# Designing a minibinder for an Arcobacter DUF302 protein

The target is a DUF302 domain-containing protein from Arcobacter, represented by this sequence: MQYMEMTTKSVQEVIDSLKEISPKYKFGIQHIHNITETLKSKGIELENECQIVDICNPIIAEKFLSEDMSLSIVMPCKISVYTQDGETIIAMNSLVQLVDDINPDLIEIAQEVQEQLLEIIDEIK

The starting design is a 63-residue minibinder: NSSGGGEMSKEFRRAIRMMIAALSRALLALLKARRRSDDPEERKEITRAIRAVDAAIEALQAL

A model of the two together, with the target as the first chain:
Amino acid sequence: MQYMEMTTKSVQEVIDSLKEISPKYKFGIQHIHNITETLKSKGIELENECQIVDICNPIIAEKFLSEDMSLSIVMPCKISVYTQDGETIIAMNSLVQLVDDINPDLIEIAQEVQEQLLEIIDEIK
Amino acid sequence: NSSGGGEMSKEFRRAIRMMIAALSRALLALLKARRRSDDPEERKEITRAIRAVDAAIEALQAL
Repeated sequence: MQYMEMTTKSVQEVIDSLKEISPKYKFGIQHIHNITETLKSKGIELENECQIVDICNPIIAEKFLSEDMSLSIVMPCKISVYTQDGETIIAMNSLVQLVDDINPDLIEIAQEVQEQLLEIIDEIK
Repeated sequence: NSSGGGEMSKEFRRAIRMMIAALSRALLALLKARRRSDDPEERKEITRAIRAVDAAIEALQAL
């Protein structure tokens, strides 16, 4: 399942806010995938904008992987920022659900990370 | 969507997104409340509410 927020900000305004706010929570942006521009460079026009942000706290990443390397498949955390019907949407997967499906013993770490990501999304909306 | 009801369908989808967004904000408030609680029974009740919010979000996303 996904959590989301809606905003009147543009996709780029949300991305710029995410760059500013995420370090306050000790999250680094690892990569930003501009899907709209990638598809355009290949001759494919996407009606909506979409940027996908890979976001990570390396201390938390080490904490997960030291316990269970199979959790690498849910890392880094992703925040999707896209337009739909004239509005901007900020979405993330439930990390708690993803971790519960793989290793339920690590749900408490996942809950802490998910709360921090939800706080970031609430601040940047 | 290429169906003949584009405007009504957009309004319905927007209403679903607004409800999911409101429930996502409620989830954050419940998580903050649980972090501040020192009472094991209260924490258990907040956890039950969190699960209910998650179930509601999941049900809305299936529409």

The site spans a strand surface around target Y3, M4, E5, M6 and I89, a loop carrying D85, and a helical face where L118 lies among acidic E115, E119 and D122. The binder's first helix runs across these regions, while its second meets the target's N-terminus.

All structures and outcomes here are computed rather than measured, with each mutation's effect inferred from how a structure prediction model scores the interface. Every variant is built on and compared with the reference, the best design so far. Mutations always refer to the binder.

## Q61N

Does it matter if Q61, on the binder's second helix, becomes one carbon shorter? The mutation is predicted to be neutral, and the reference stays. Like glutamine, asparagine rests against target M1 and Q2 and hydrogen-bonds to the Q2 backbone, so either amide seems to have enough reach.

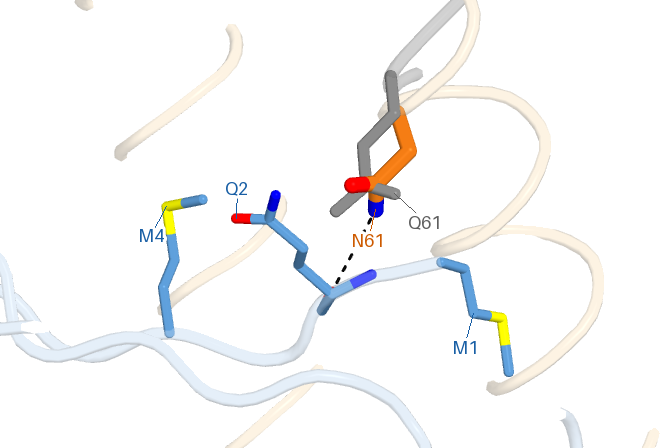
Q61N beside target M1, Q2 and M4, with the old side chain in gray, the new one in orange and target residues in blue. Each close-up shows one of several predicted models, with close polar atoms joined by dashes; some don't hold up in repeat predictions, and the text doesn't count them.

## A21G

What happens when A21 in the binder's first helix loses its methyl group? The variant is a poorer predicted binder and is set aside. Alanine sits against target E5, whereas glycine only grazes M4 and E5. Lost packing or glycine's lower helix propensity may be responsible in this background.

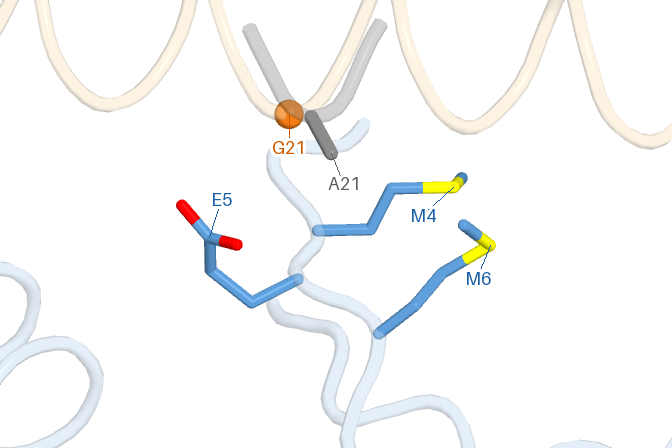
A21G with target M4, E5 and M6.

## R17N

Can asparagine stand in for the first helix's R17? By the score the two are about level, so arginine stays. Arginine lies against target M4, Q84 and I89 and forms a salt bridge with D85. Asparagine gives up that bridge but touches M4 and M6 and keeps a hydrogen bond to Q84, suggesting that the charge is dispensable.

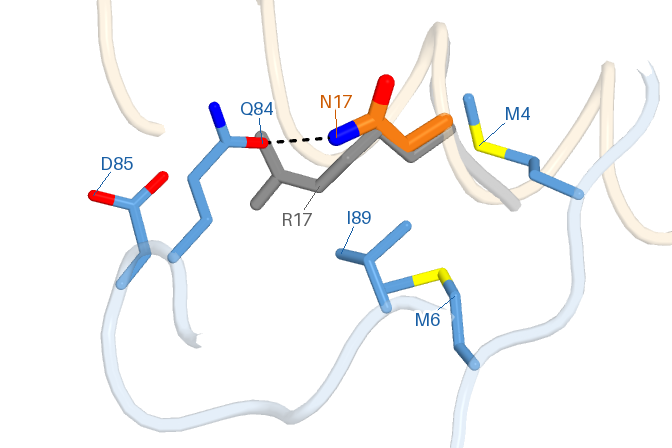
R17N with target M4, M6, Q84, D85 and I89.

## L27V

How does the design respond to a smaller hydrophobic residue at position 27 of the first helix? L27V is predicted to strengthen binding, and the variant becomes the reference.

Leucine touches target Y3 and L118, while valine keeps only Y3, which hardly explains a gain. Elsewhere, some packing is lost, but binder K32 gains a salt bridge to target E119, binder R34 a hydrogen bond to target Q111, and binder R17 a contact with target M6. The smaller residue may let the helix settle differently.

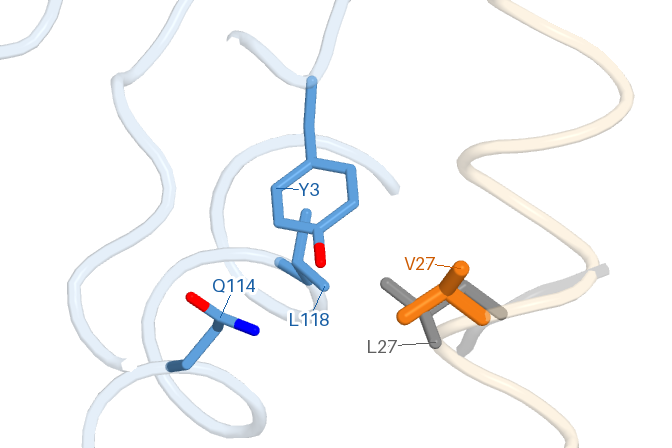
L27V with target Y3, Q114 and L118.

## K10P, A21G and T47R

What if proline and glycine enter the first helix while arginine enters the second? Together they are predicted to be neutral, and none is kept. Binder position 10 loses its contact with target D85, glycine again only skims target M4 and E5, and the new arginine just brushes target Q111. The earlier cost of A21G is not apparent, but either its companions or the V27 background could account for that.

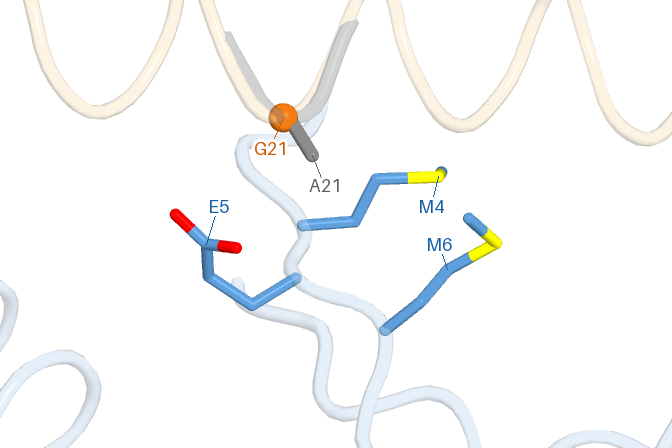
A21G in this variant, with target M4, E5 and M6.

## R13A, L31F and I57E

Where does the design stand with R13A and L31F in the first helix and I57E in the second? It scores about the same as the reference, which is retained.

Alanine removes binder R13's salt bridge to target D85. Phenylalanine spreads over target Q111, Q114, E115 and L118, where leucine meets only E115. Glutamate lies against target M1 and Y3, as isoleucine does. Gains and losses may cancel, or each may be small.

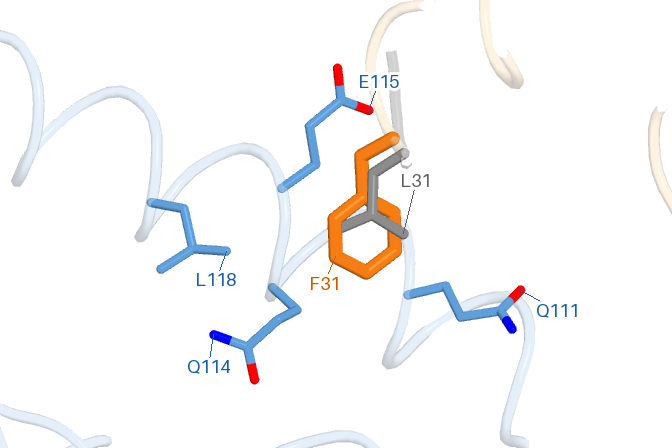
L31F with target Q111, Q114, E115 and L118.

## L28K

What does a positive charge do at binder position 28, facing the target's acidic helix? Predicted binding is essentially unchanged, so the reference keeps leucine. Leucine contacts target E115, L118, E119 and D122. Lysine still leans on L118 and E119 and adds salt bridges to E119 and D122, while binder K32 loses its packing against target E119. Exposed charge pairs often yield little, since forming them displaces water.

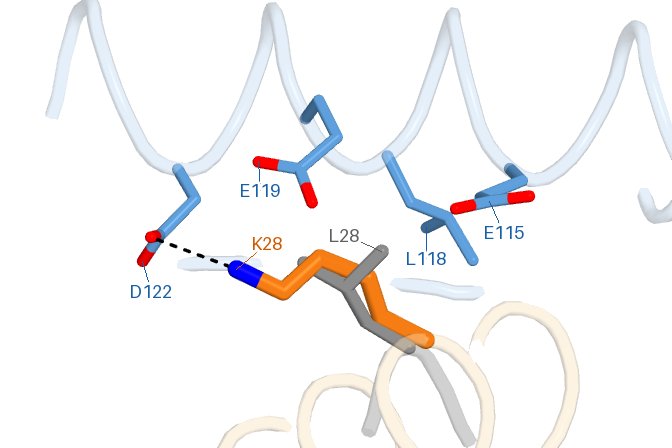
L28K with target E115, L118, E119 and D122.

## S2P

Does proline in the binder's N-terminal loop make a difference? S2P is neutral in the prediction and is not adopted. Neither serine nor proline makes lasting contact with the target, which probably explains the indifference.

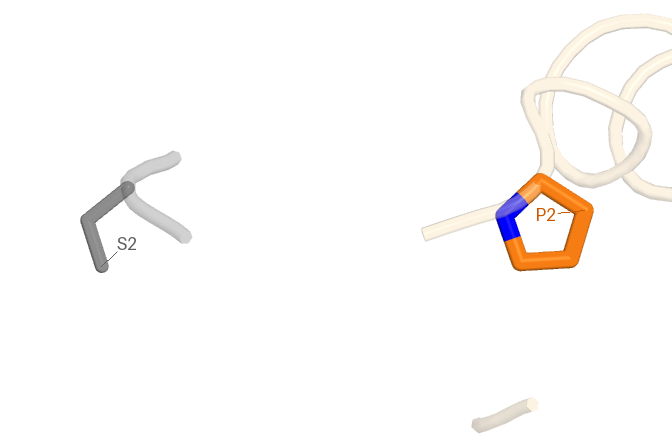
S2P, with the old binder overlaid on the new pose and no target residue near enough to draw.

## A21Y

How does a large aromatic ring fare at binder position 21? It is predicted to be deleterious, and alanine remains. Tyrosine extends alanine's contact with target E5 to M4 and M6. However, binder R17 loses those same methionines, and binder R13 loses its salt bridge to target D85. The ring appears to crowd its neighbours away from the target.

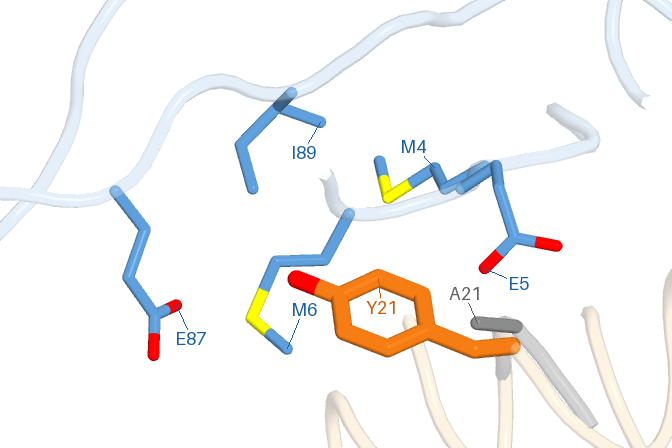
A21Y with target M4, E5, M6, E87 and I89.

## R25W, L28M and K32R

What follows from changing positions 25, 28 and 32, on successive turns of the first helix? The variant is far inferior by the score and is dropped.

Tryptophan forfeits binder R25's salt bridge to target E5 and makes only glancing contacts. Methionine keeps target L118 and D122 but trades E115 and E119 for E5. The new arginine pairs with target E119, as lysine does, and also with D122. Binder A21 loses its contact with target E5. Disruption around E5 is a plausible cause, though no single mutation can be blamed.

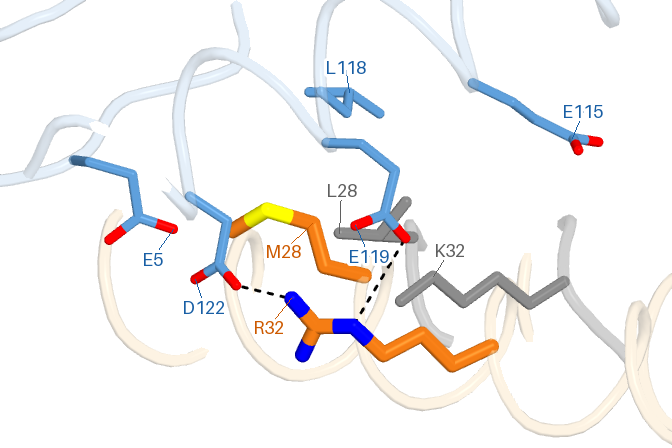
L28M and K32R with target E5, E115, L118, E119 and D122.

## D54V

Can valine replace D54 on the binder's second helix? This mutation is predicted to weaken binding, so aspartate stays. Aspartate nestles against target M1 and Y3 and hydrogen-bonds to Y3. Valine's side chain cannot form that bond and retains only M1, suggesting that the polar contact helps anchor this helix.

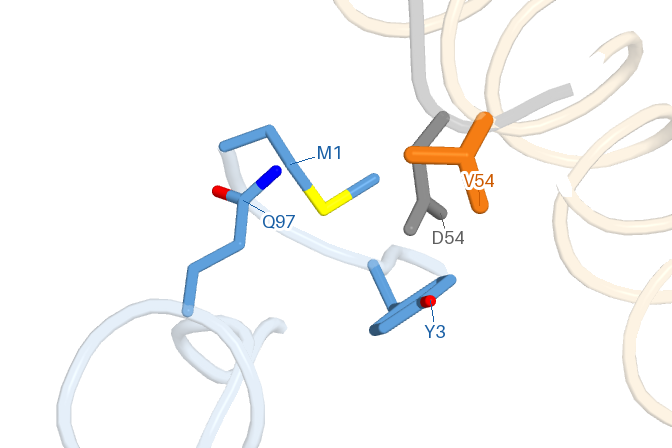
D54V with target M1, Y3 and Q97.

## I20V, L28N and L31K

What if the first helix takes a smaller residue at 20 and polar ones at 28 and 31? The result is a much poorer predicted binder, and the reference stands.

Valine preserves the contact with target M4, and lysine the one with target E115. Asparagine, however, scarcely reaches target L118, E119 and D122, which leucine covers. Poor coverage of this patch may contribute, although the mutations are not tested separately.

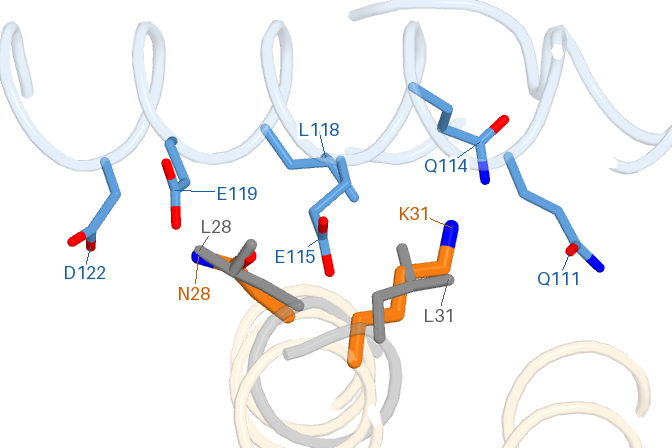
L28N and L31K with target Q111, Q114, E115, L118, E119 and D122.

## K10P, R17V and L28K

How do K10P and L28K behave when joined by R17V in the same helix? The combination is predicted to be beneficial and becomes the reference, carrying L27V with it.

Proline keeps only a trace of lysine's contact with target D85. Valine gives up arginine's contact with target M4 and salt bridge to D85, but stays against hydrophobic M6 and I89. Binder K28 again adds salt bridges to target E119 and D122. Since L28K alone is neutral and K10P appears in a neutral combination, it is tempting to credit R17V, but no variant isolates it.

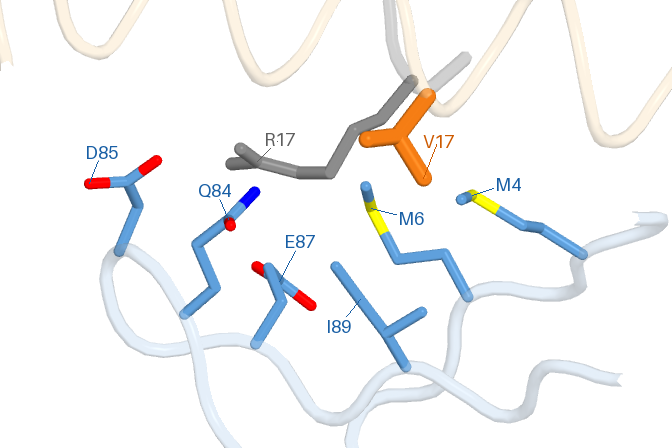
R17V with target M4, M6, Q84, D85, E87 and I89.

## K28M, R34F and R43H

What is the effect of replacing positive residues at 28 and 34 in the first helix and 43 in the second? The score hardly moves, and the reference is unchanged.

Methionine lies against target L118, E119 and D122 without lysine's salt bridges. The arginines' bridges to target E108 also vanish. Phenylalanine only brushes target Q111, to which binder R34 hydrogen-bonds, and histidine has no stable partner. These charge pairs seem dispensable here, at least as a group.

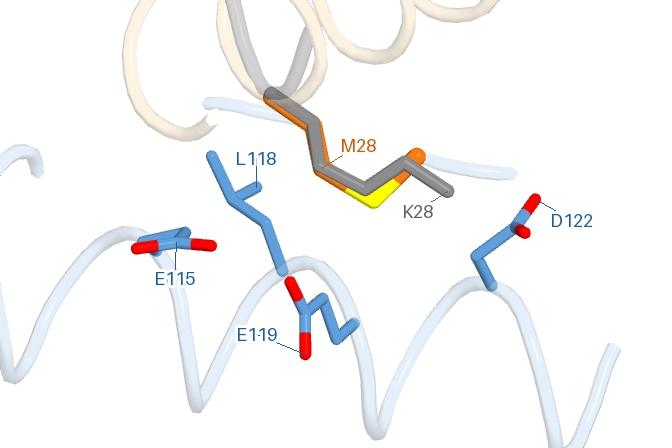
K28M with target E115, L118, E119 and D122.

## I16V

Does trimming the first helix's I16 to valine alter anything? The prediction is neutral, and isoleucine is kept. Neither residue steadily engages the target, and both are branched and hydrophobic, so the interface probably feels little change.

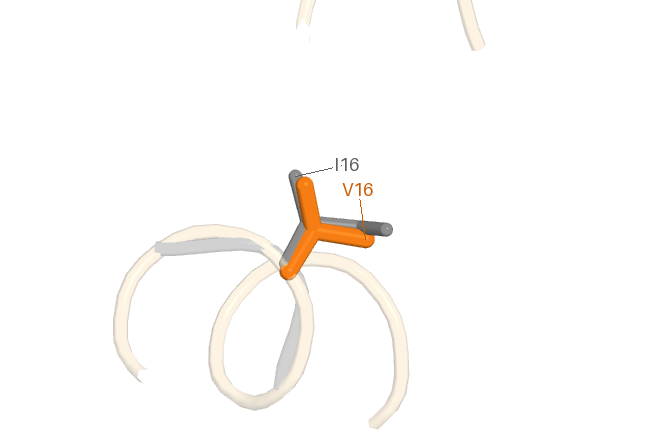
I16V, with no target residue close enough to show.

## R48K

How does lysine compare with arginine at position 48 of the second helix? It is neither superior nor inferior by the score, so arginine remains. The swap preserves the charge, and neither side chain has a persistent partner on the target.

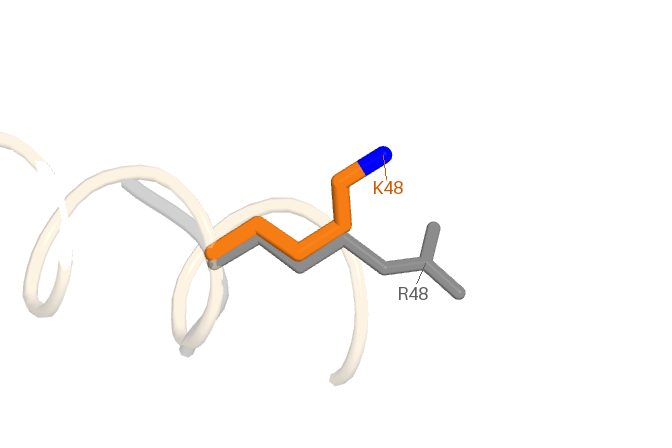
R48K, with no target residue within drawing range.

## The resulting design

The best design overall carries K10P, R17V, L27V and L28K: NSSGGGEMSPEFRRAIVMMIAALSRAVKALLKARRRSDDPEERKEITRAIRAVDAAIEALQAL

It is a far better predicted binder than the starting design, and its interface is modelled with confidence.

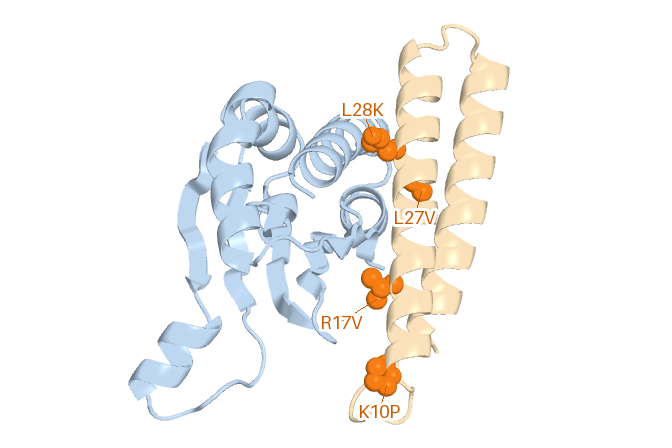
The whole final complex, with the target in pale blue, the binder in pale orange and the side chains changed from the start as orange spheres.

## What this target wants from a binder

Along the target's strands, the predictions favor hydrophobic packing, with binder V17, M18 and I20 covering target M4, M6 and I89. Alanine suits binder position 21, where glycine and tyrosine are each predicted to weaken binding as single mutations. Nearby, binder S24 hydrogen-bonds to the target M4 backbone and binder R25 pairs with target E5, though neither is tested alone.

Around target Y3, the predictions favor valine over leucine at binder position 27, and hydrogen-bonding aspartate over valine at 54. Either amide at binder position 61 reaches the target Q2 backbone.

Against the target's acidic helix, binder position 28 appears to need a side chain long enough to cover target L118. Leucine, lysine and methionine all do so, and extra salt bridges alone bring no clear predicted gain. Above all, the predictions argue against the combinations that put tryptophan at binder position 25 or a short polar residue at 28, even though the individual contributions remain unresolved.